Student: A tryptophan stands out among the strands and loops of this site on the tail protein from Thauera sp. The target's sequence is: MAEGDGLIYNILKGKLFQKQIDMENDTLKLALVTGYTPDIDTHVGYSDISGSELSGTGYTAGGAALANATVTIDTDNDKAYVDADNVTWAAIDAGTPSHAILYSDTATGKPLICYWELTTATNGGSYTLAFDSGGIIEAA

The starting design, a 63-residue minibinder, is: MSEKLTPEEYRALFEEYAAERGGRVIATEVKRADDDGNPIEFSATIEFDDGRRRQFVVVRARR

The two are predicted to dock like this:
């Protein structure tokens, strides 16, 4: 039972089948939240997490946009995955996030994609989420 | 795209970062590690030549 590693919201699965989210061309944003309890069934959009979002120096509500989001189709390993550049807040002092949450800022309803658990406080320096070499999310 | 790095490799990256900016790494901490001991959450405290100290954090966002 290893919680905290990139769990997907169920709304994402539906929005992908409906062609409502474009993982390469939507503006995808990574928001930092604290005191948040994820519910992958009932939390569907940014409005469900915005009340928990960090506030403080170096953090702008809505989070940081991903750059260079790319879908790779890996036929040798029977999967496809989404990757993007790492996200860095250069000088953030906004408390201690409990989660980073990815969502589409483009699609109607700003649907949630996935989240990661965080335990480390911000303290005025940089704070980087470095995406795993296996990608952000995977369909296998 | 991030690579799995050892605590020593993370420290070396932050030492390089600090040297370029007039600072030095004075402490590091592995806040959380995977089963193989590779950091998931890592911090480095850098002291700059003007005496400021800042914590720099890298989190490996695992799938």
């Amino acid at each position: 039972m290893a919680e905290g590693d990139g769990l997907i919201y169920n709304i994402l699965k539906g929005k992908l089948f409906q062609k409502q989210i474009d993982m390469e061309n939507d503006t995808l944003k990574l928001a930092l939240v604290t005191g948040y309890t994820p519910d992958i069934d009932t939390h569907v959009g940014y409005s469900d997490i915005s009340g928990s979002e960090l506030s403080g120096t170096g953090y702008t509500a809505g989070g940081a946009a991903l750059a260079n989001a790319t879908v790779t189709i890996d036929t040798d390993n029977d999967k496809a995955y989404v990757d993007a550049d790492n996200v860095t807040w250069a000088a953030i002092d906004a408390g201690t996030p409990s989660h980073a949450i990815l969502y589409s800022d483009t699609a109607t309803g700003k649907p949630l994609i996935c989240y990661w658990e965080l335990t480390t406080a911000t303290n005025g320096g940089s704070y980087t989420l470095a995406f795993d070499s296996g990608g952000i999310i995977e369909a296998a | 795209m991030s690579e799995k790095l050892t605590p020593e490799e993370y420290r070396a990256l932050f030492e390089e970062y600090a040297a370029e900016r007039g600072g030095r790494v004075i402490a590091t901490e592995v806040k959380r590690a995977d089963d193989d001991g590779n950091p998931i959450e890592f911090s480095a405290t850098i002291e700059f030549d003007d005496g400021r100290r800042r914590q720099f954090v890298v989190v490996r966002a695992r799938r």

How do they meet?

Tutor: All structures and binding effects here are computed rather than measured, and may be mistaken. The binder's third strand pairs with the target's backbone from G125 to D132, placing binder A61 against that tryptophan, target W116. Each trial alters the parent, meaning the best binder so far.

Student: Take F56S with R63I. F56 rests on target G125 and S126, while R63 lies along target I136 and I137 and forms a salt bridge with E138. Does the variant retain less affinity than the parent?

Tutor: No, it is predicted to retain about the same, so the parent stays. S56 hydrogen-bonds to target S126, and I63 nestles against target I8, C114, W116 and I137. These contacts may offset those lost.

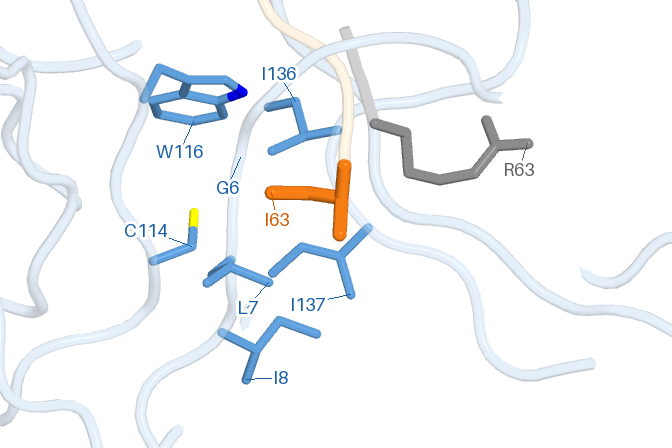
R63I is shown near target I8, W116 and I137, with the old side chain gray, the new one orange and target residues blue. Only one of the repeated predictions is pictured each time, with dashes for its possible hydrogen bonds; the text counts only contacts that most of the models share.

Student: Next come S2H, Q55A, V58N and R63H. The old side chains meet target A130, N123, T128 and E138, respectively. Do these substitutions compromise binding?

Tutor: Yes, predicted binding is worse, and no reliable bound arrangement emerges. Losing a strand-favoring valine could matter, but no single substitution can be blamed.

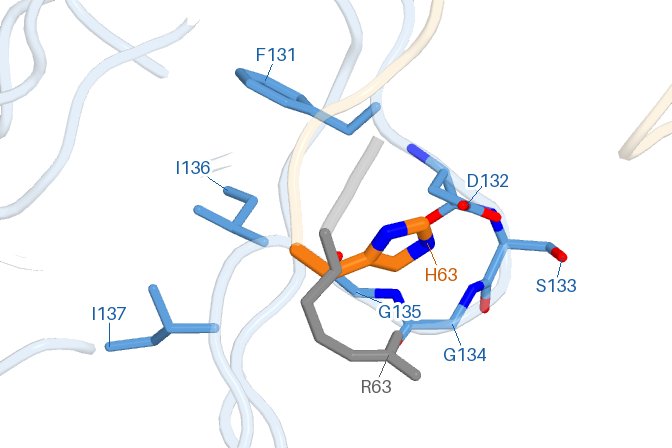
R63H is laid onto the parent's pose near target G134, I136 and I137.

Student: What about R54K, Q55R, A61E and R63Q? R54 touches target G124, Q55 target N123, A61 target W116 and F131, and R63 target E138. Does binding get worse or better?

Tutor: Far worse, the prediction says, with no dependable placement. A charged glutamate between two aromatic rings is a plausible cause, though it isn't tested alone.

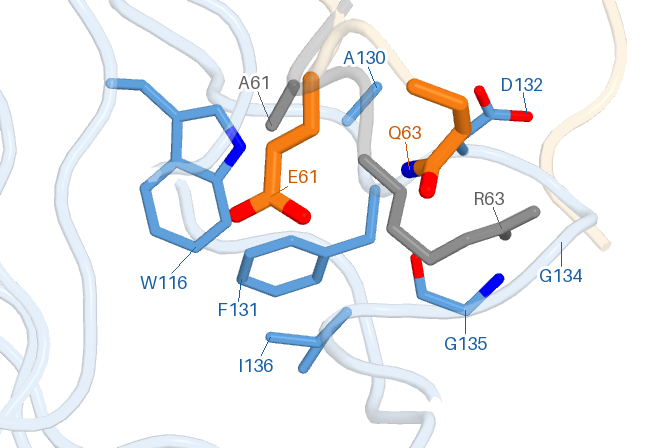
R63Q and A61E are overlaid on the parent's pose beside target W116, F131 and I136.

Student: Suppose R63Q goes in alone, removing the salt bridge to target E138. What happens to binding?

Tutor: It is expected to stay about level, and the parent stands. Q63 only grazes target I8, I136, E138 and their neighbors. The salt bridge seems dispensable, which points to the other substitutions in the previous trial.

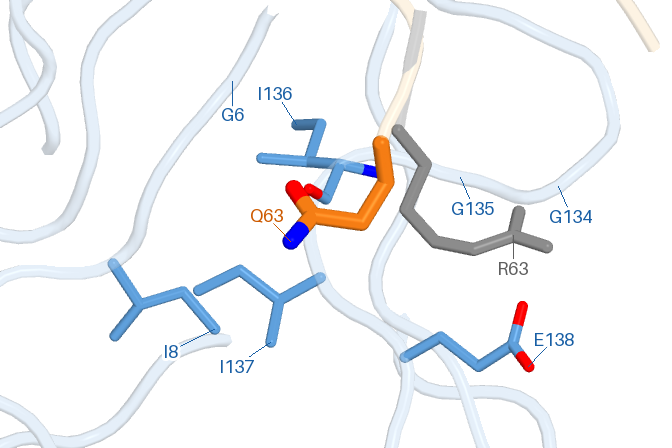
R63Q appears with target I8, I136, I137 and E138.

Student: Now E41D with R63L. E41 hydrogen-bonds to the backbones and side chains of target T119 and T120, and R63 pairs with target E138. Does the variant hold on as well as before?

Tutor: No, it is predicted to hold far less well, and its position is uncertain. Aspartate keeps the charge but is one carbon shorter, so it may not reach the threonines. The leucine could contribute too.

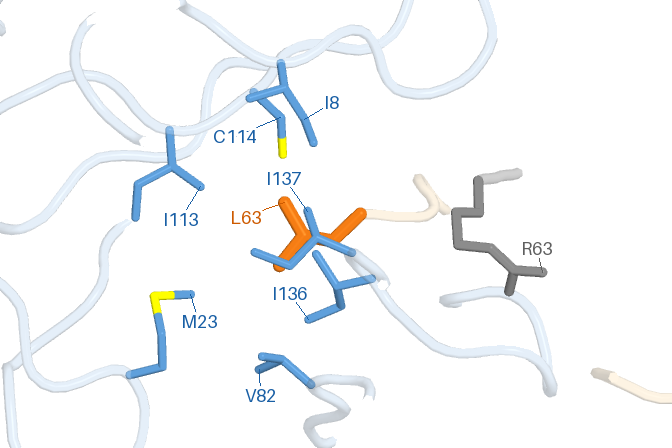
R63L is superimposed on the parent's pose among target I8, C114, I136 and I137.

Student: Consider A18D and V57R. A18, in the helix, has no steady target contact, while V57 lies against target T120 and Y127. Does this variant retain less affinity?

Tutor: Yes, far less in the prediction, which finds no trustworthy complex. A long, charged arginine may disrupt the strand pairing, or aspartate may destabilize the helix.

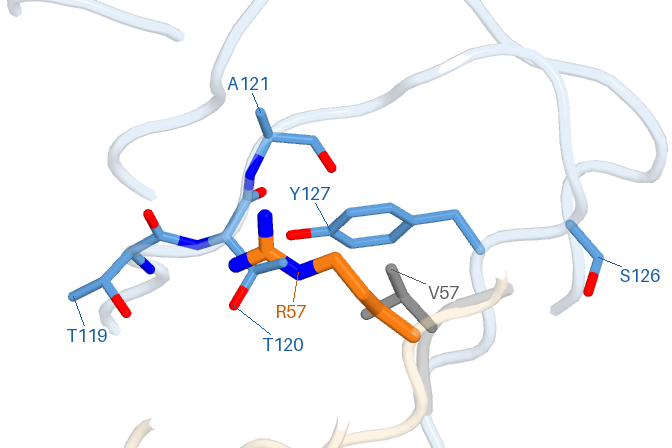
V57R is laid onto the parent's pose beside target T120 and Y127.

Student: Then V30L, K31E, Q55R and V59Q. V30 has no lasting target contact, K31 touches target T120, Q55 meets target N123, and V59 sits among target L118, Y127 and L129. Is binding compromised?

Tutor: Yes, severely, as modelled, and the binder has no clear placement. One suspect is the polar glutamine entering a hydrophobic patch, though its effect isn't isolated.

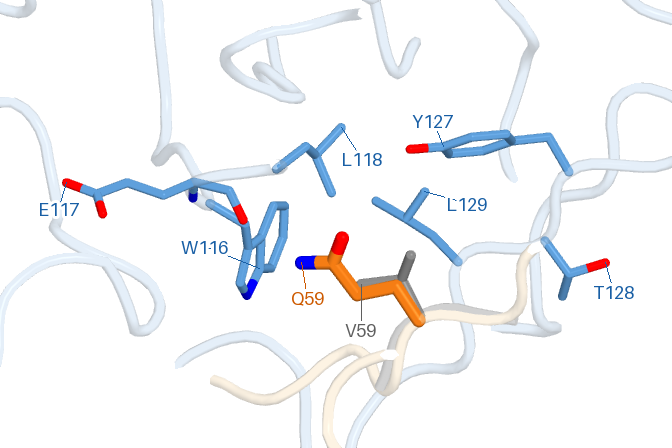
V59Q is overlaid on the parent's pose near target L118, Y127 and L129.

Student: E41R replaces the glutamate bonded to target T119 and T120. Is binding worse or better?

Tutor: Worse, by the prediction, with no reliable contacts to inspect. Glutamate accepts hydrogen bonds whereas arginine's side chain donates them, so it probably cannot rebuild that network.

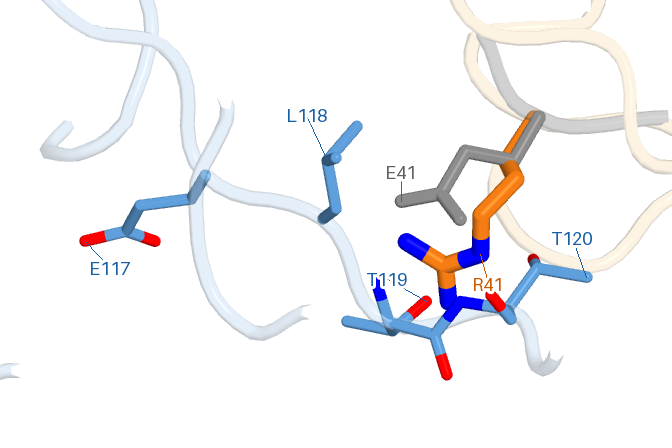
E41R is superimposed on the parent's pose by target L118, T119 and T120.

Student: Say R63S replaces the arginine lying along target I136, I137 and E138. What happens?

Tutor: Predicted binding decreases, and the bound arrangement becomes doubtful. Serine may be too small to cover this surface, but glutamine is tolerated with only faint contact, so the contacts don't fully explain it.

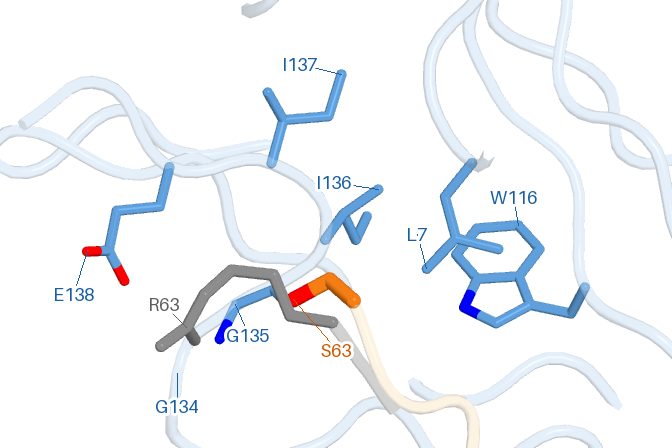
R63S is shown with target W116, I136, I137 and E138.

Student: With K31E alone, changing the first-strand lysine that touches target T120, does the binder hold on as well?

Tutor: Yes, and even better, according to the prediction, so this becomes the parent. E31 still touches target T120, leaving the gain unexplained by contacts, though charge balance may play a part. Its earlier appearance alongside V59Q shows how a group can hide a useful substitution.

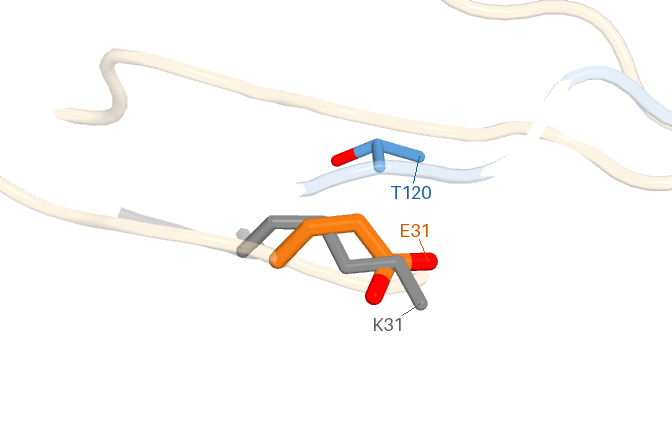
K31E is shown beside target T120.

Student: E41D by itself shortens the side chain that reaches target T119 and T120. Does it retain less affinity than this parent?

Tutor: Yes, computed affinity is far lower, with no settled placement. Negative charge alone is apparently insufficient, and glutamate's reach probably matters.

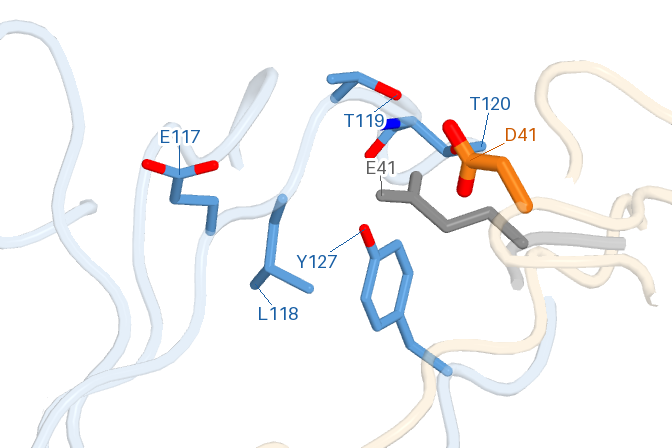
E41D is laid onto the parent's pose near target T119, T120 and Y127.

Student: Take E3N and Q55T. E3, in a loop, has no steady target contact. Q55 touches target N123 and bonds through its backbone to target G125. Does the pair compromise binding?

Tutor: No, it's a predicted improvement, and both carry forward. N3 brushes target F131 and D132, and T55 keeps the backbone bond. Binder R60 gains a salt bridge to target D132, while binder S2 loses its hydrogen bonds. Removing a negative charge near that aspartate may help, as may threonine's preference for strands.

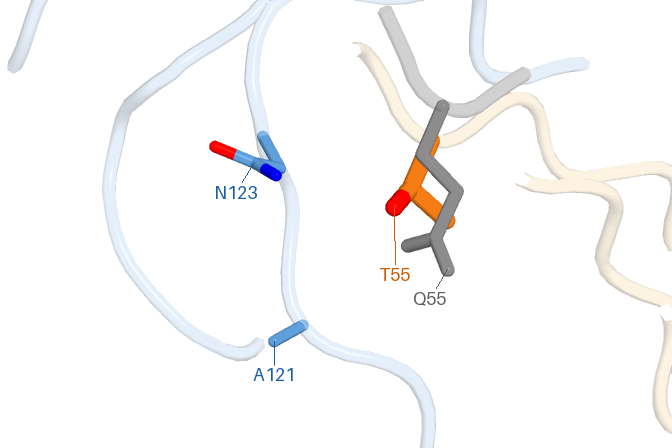
Q55T appears with target A121 and N123.

Student: How about R54M with R63Y? R54 rests on target G124, and R63 now on target I136 and I137. Worse or better?

Tutor: Worse, as modelled. M54 skims target S126, Y63 meets target E138, and the binder shifts. Binder E31 gains hydrogen bonds to target T119 and T120, but binder T55 loses its backbone bond to target G125, suggesting that this end of the pairing loosens.

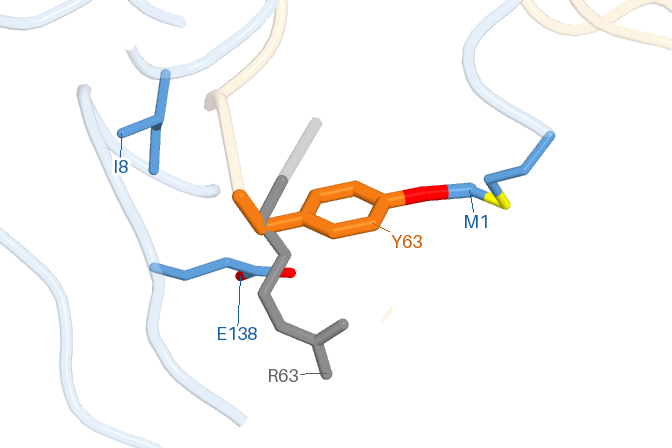
R63Y is shown near target M1, I8 and E138, with the parent laid onto the new pose.

Student: Suppose T55R, F56L, V59L and A61V go in together. T55 and F56 contact target G125, V59 target L118 and L129, and A61 target W116 and F131. What happens to binding?

Tutor: It is predicted to fall sharply. L59 and V61 keep their backbone bonds, but the binder shifts. L59 leaves target L118, and binder E31 and R32 lose contacts with target T120 and E117, respectively. The larger side chains may pry the surfaces apart, though none is tested separately.

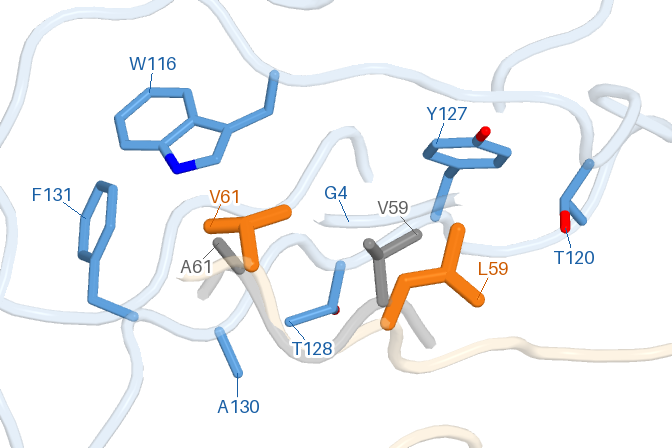
V59L and A61V appear among target W116, T120, Y127 and F131.

Student: Consider M1Q, S2L, F48Y and F56N. In this parent, only F56 among them steadily touches the target, at G125 and S126. Does the variant hold on as well?

Tutor: Yes, it is expected to hold better, and it becomes the parent. N56 hydrogen-bonds to the backbone and side chain of target S126. Q1 and L2 make glancing contacts, and Y48 nothing steady. Binder N3 settles against target F131 and D132, binder T55 switches its backbone bond to target N123, and binder R60 loses its salt bridge. Asparagine plausibly suits the polar loop, but the credit belongs to the group.

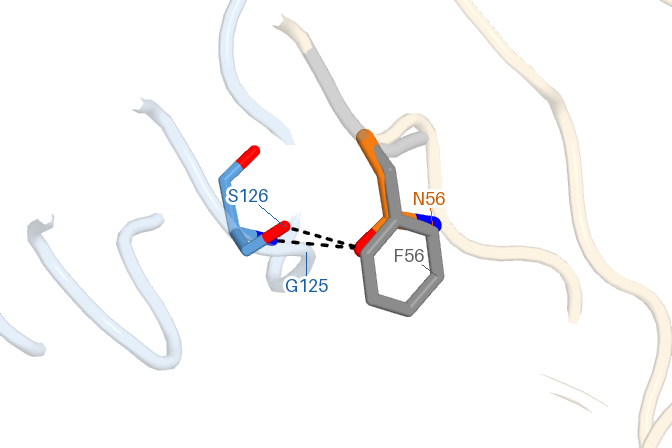
F56N is shown beside target G125 and S126.

Student: Now E41N with R63Y. E41 still bonds to target T119 and T120, and R63 here touches target L7, I8 and I136. Does this variant retain less affinity?

Tutor: Yes, less is predicted. N41 hydrogen-bonds to target E3 and T120, Y63 bonds to target E138, and binder N3 loses its packing. The shorter, neutral asparagine probably replaces glutamate's network only partly, although tyrosine may share the blame.

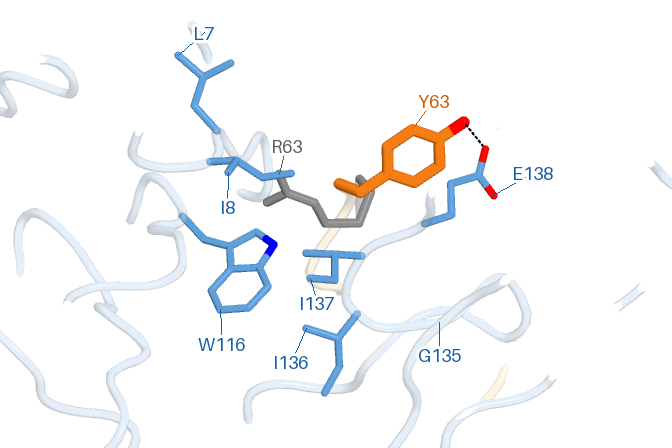
R63Y appears with target L7, I8, I136 and E138.

Student: Take N3E and N56R. N3 lies against target A130, F131 and D132, bonding to the F131 backbone, and N56 bonds to target S126. Do these compromise binding?

Tutor: Yes, predicted binding is far worse, with no convincing complex. Glutamate may be repelled by target D132, and arginine may be too long for the bonds to target S126.

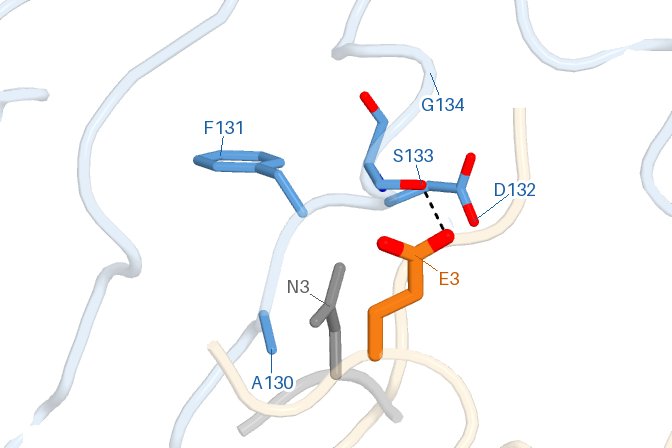
N3E is shown near target A130, F131 and D132.

Student: Which design comes out best overall?

Tutor: The one carrying M1Q, S2L, E3N, K31E, F48Y, Q55T and F56N. Its interface is confidently modelled, and it is predicted to bind far better than the start. Its sequence is: QLNKLTPEEYRALFEEYAAERGGRVIATEVERADDDGNPIEFSATIEYDDGRRRTNVVVRARR

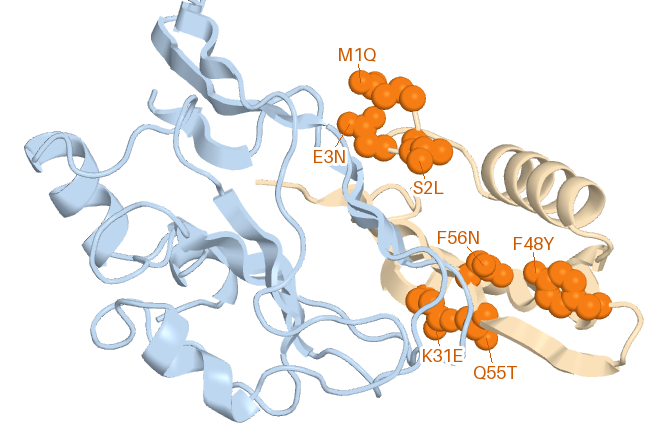
The whole final complex shows the target in pale blue and the binder in pale orange, with side chains that differ from the start as orange spheres.

Student: So what does this target want from a binder?

Tutor: The predictions favor a strand paired with the target's backbone from S126 to D132, carrying compact hydrophobic side chains: V57 against target T120 and Y127, V59 against target L118 and L129, and A61 against target W116 and F131. The clearest preference is glutamate at binder position 41, long enough to hydrogen-bond with target T119 and T120.

Around that core, they favor glutamate at binder position 31 and, on evidence from grouped substitutions, modest neutral polar residues: N3 near target F131, T55 by target N123 and N56 by target S126. Binder position 63 tolerates arginine, glutamine and apparently isoleucine, but fares worse with serine and in both tyrosine variants. The predictions argue against replacing binder E41 and, more tentatively, against an acid near target D132 or added bulk, polarity or charge at binder positions 57, 59 and 61.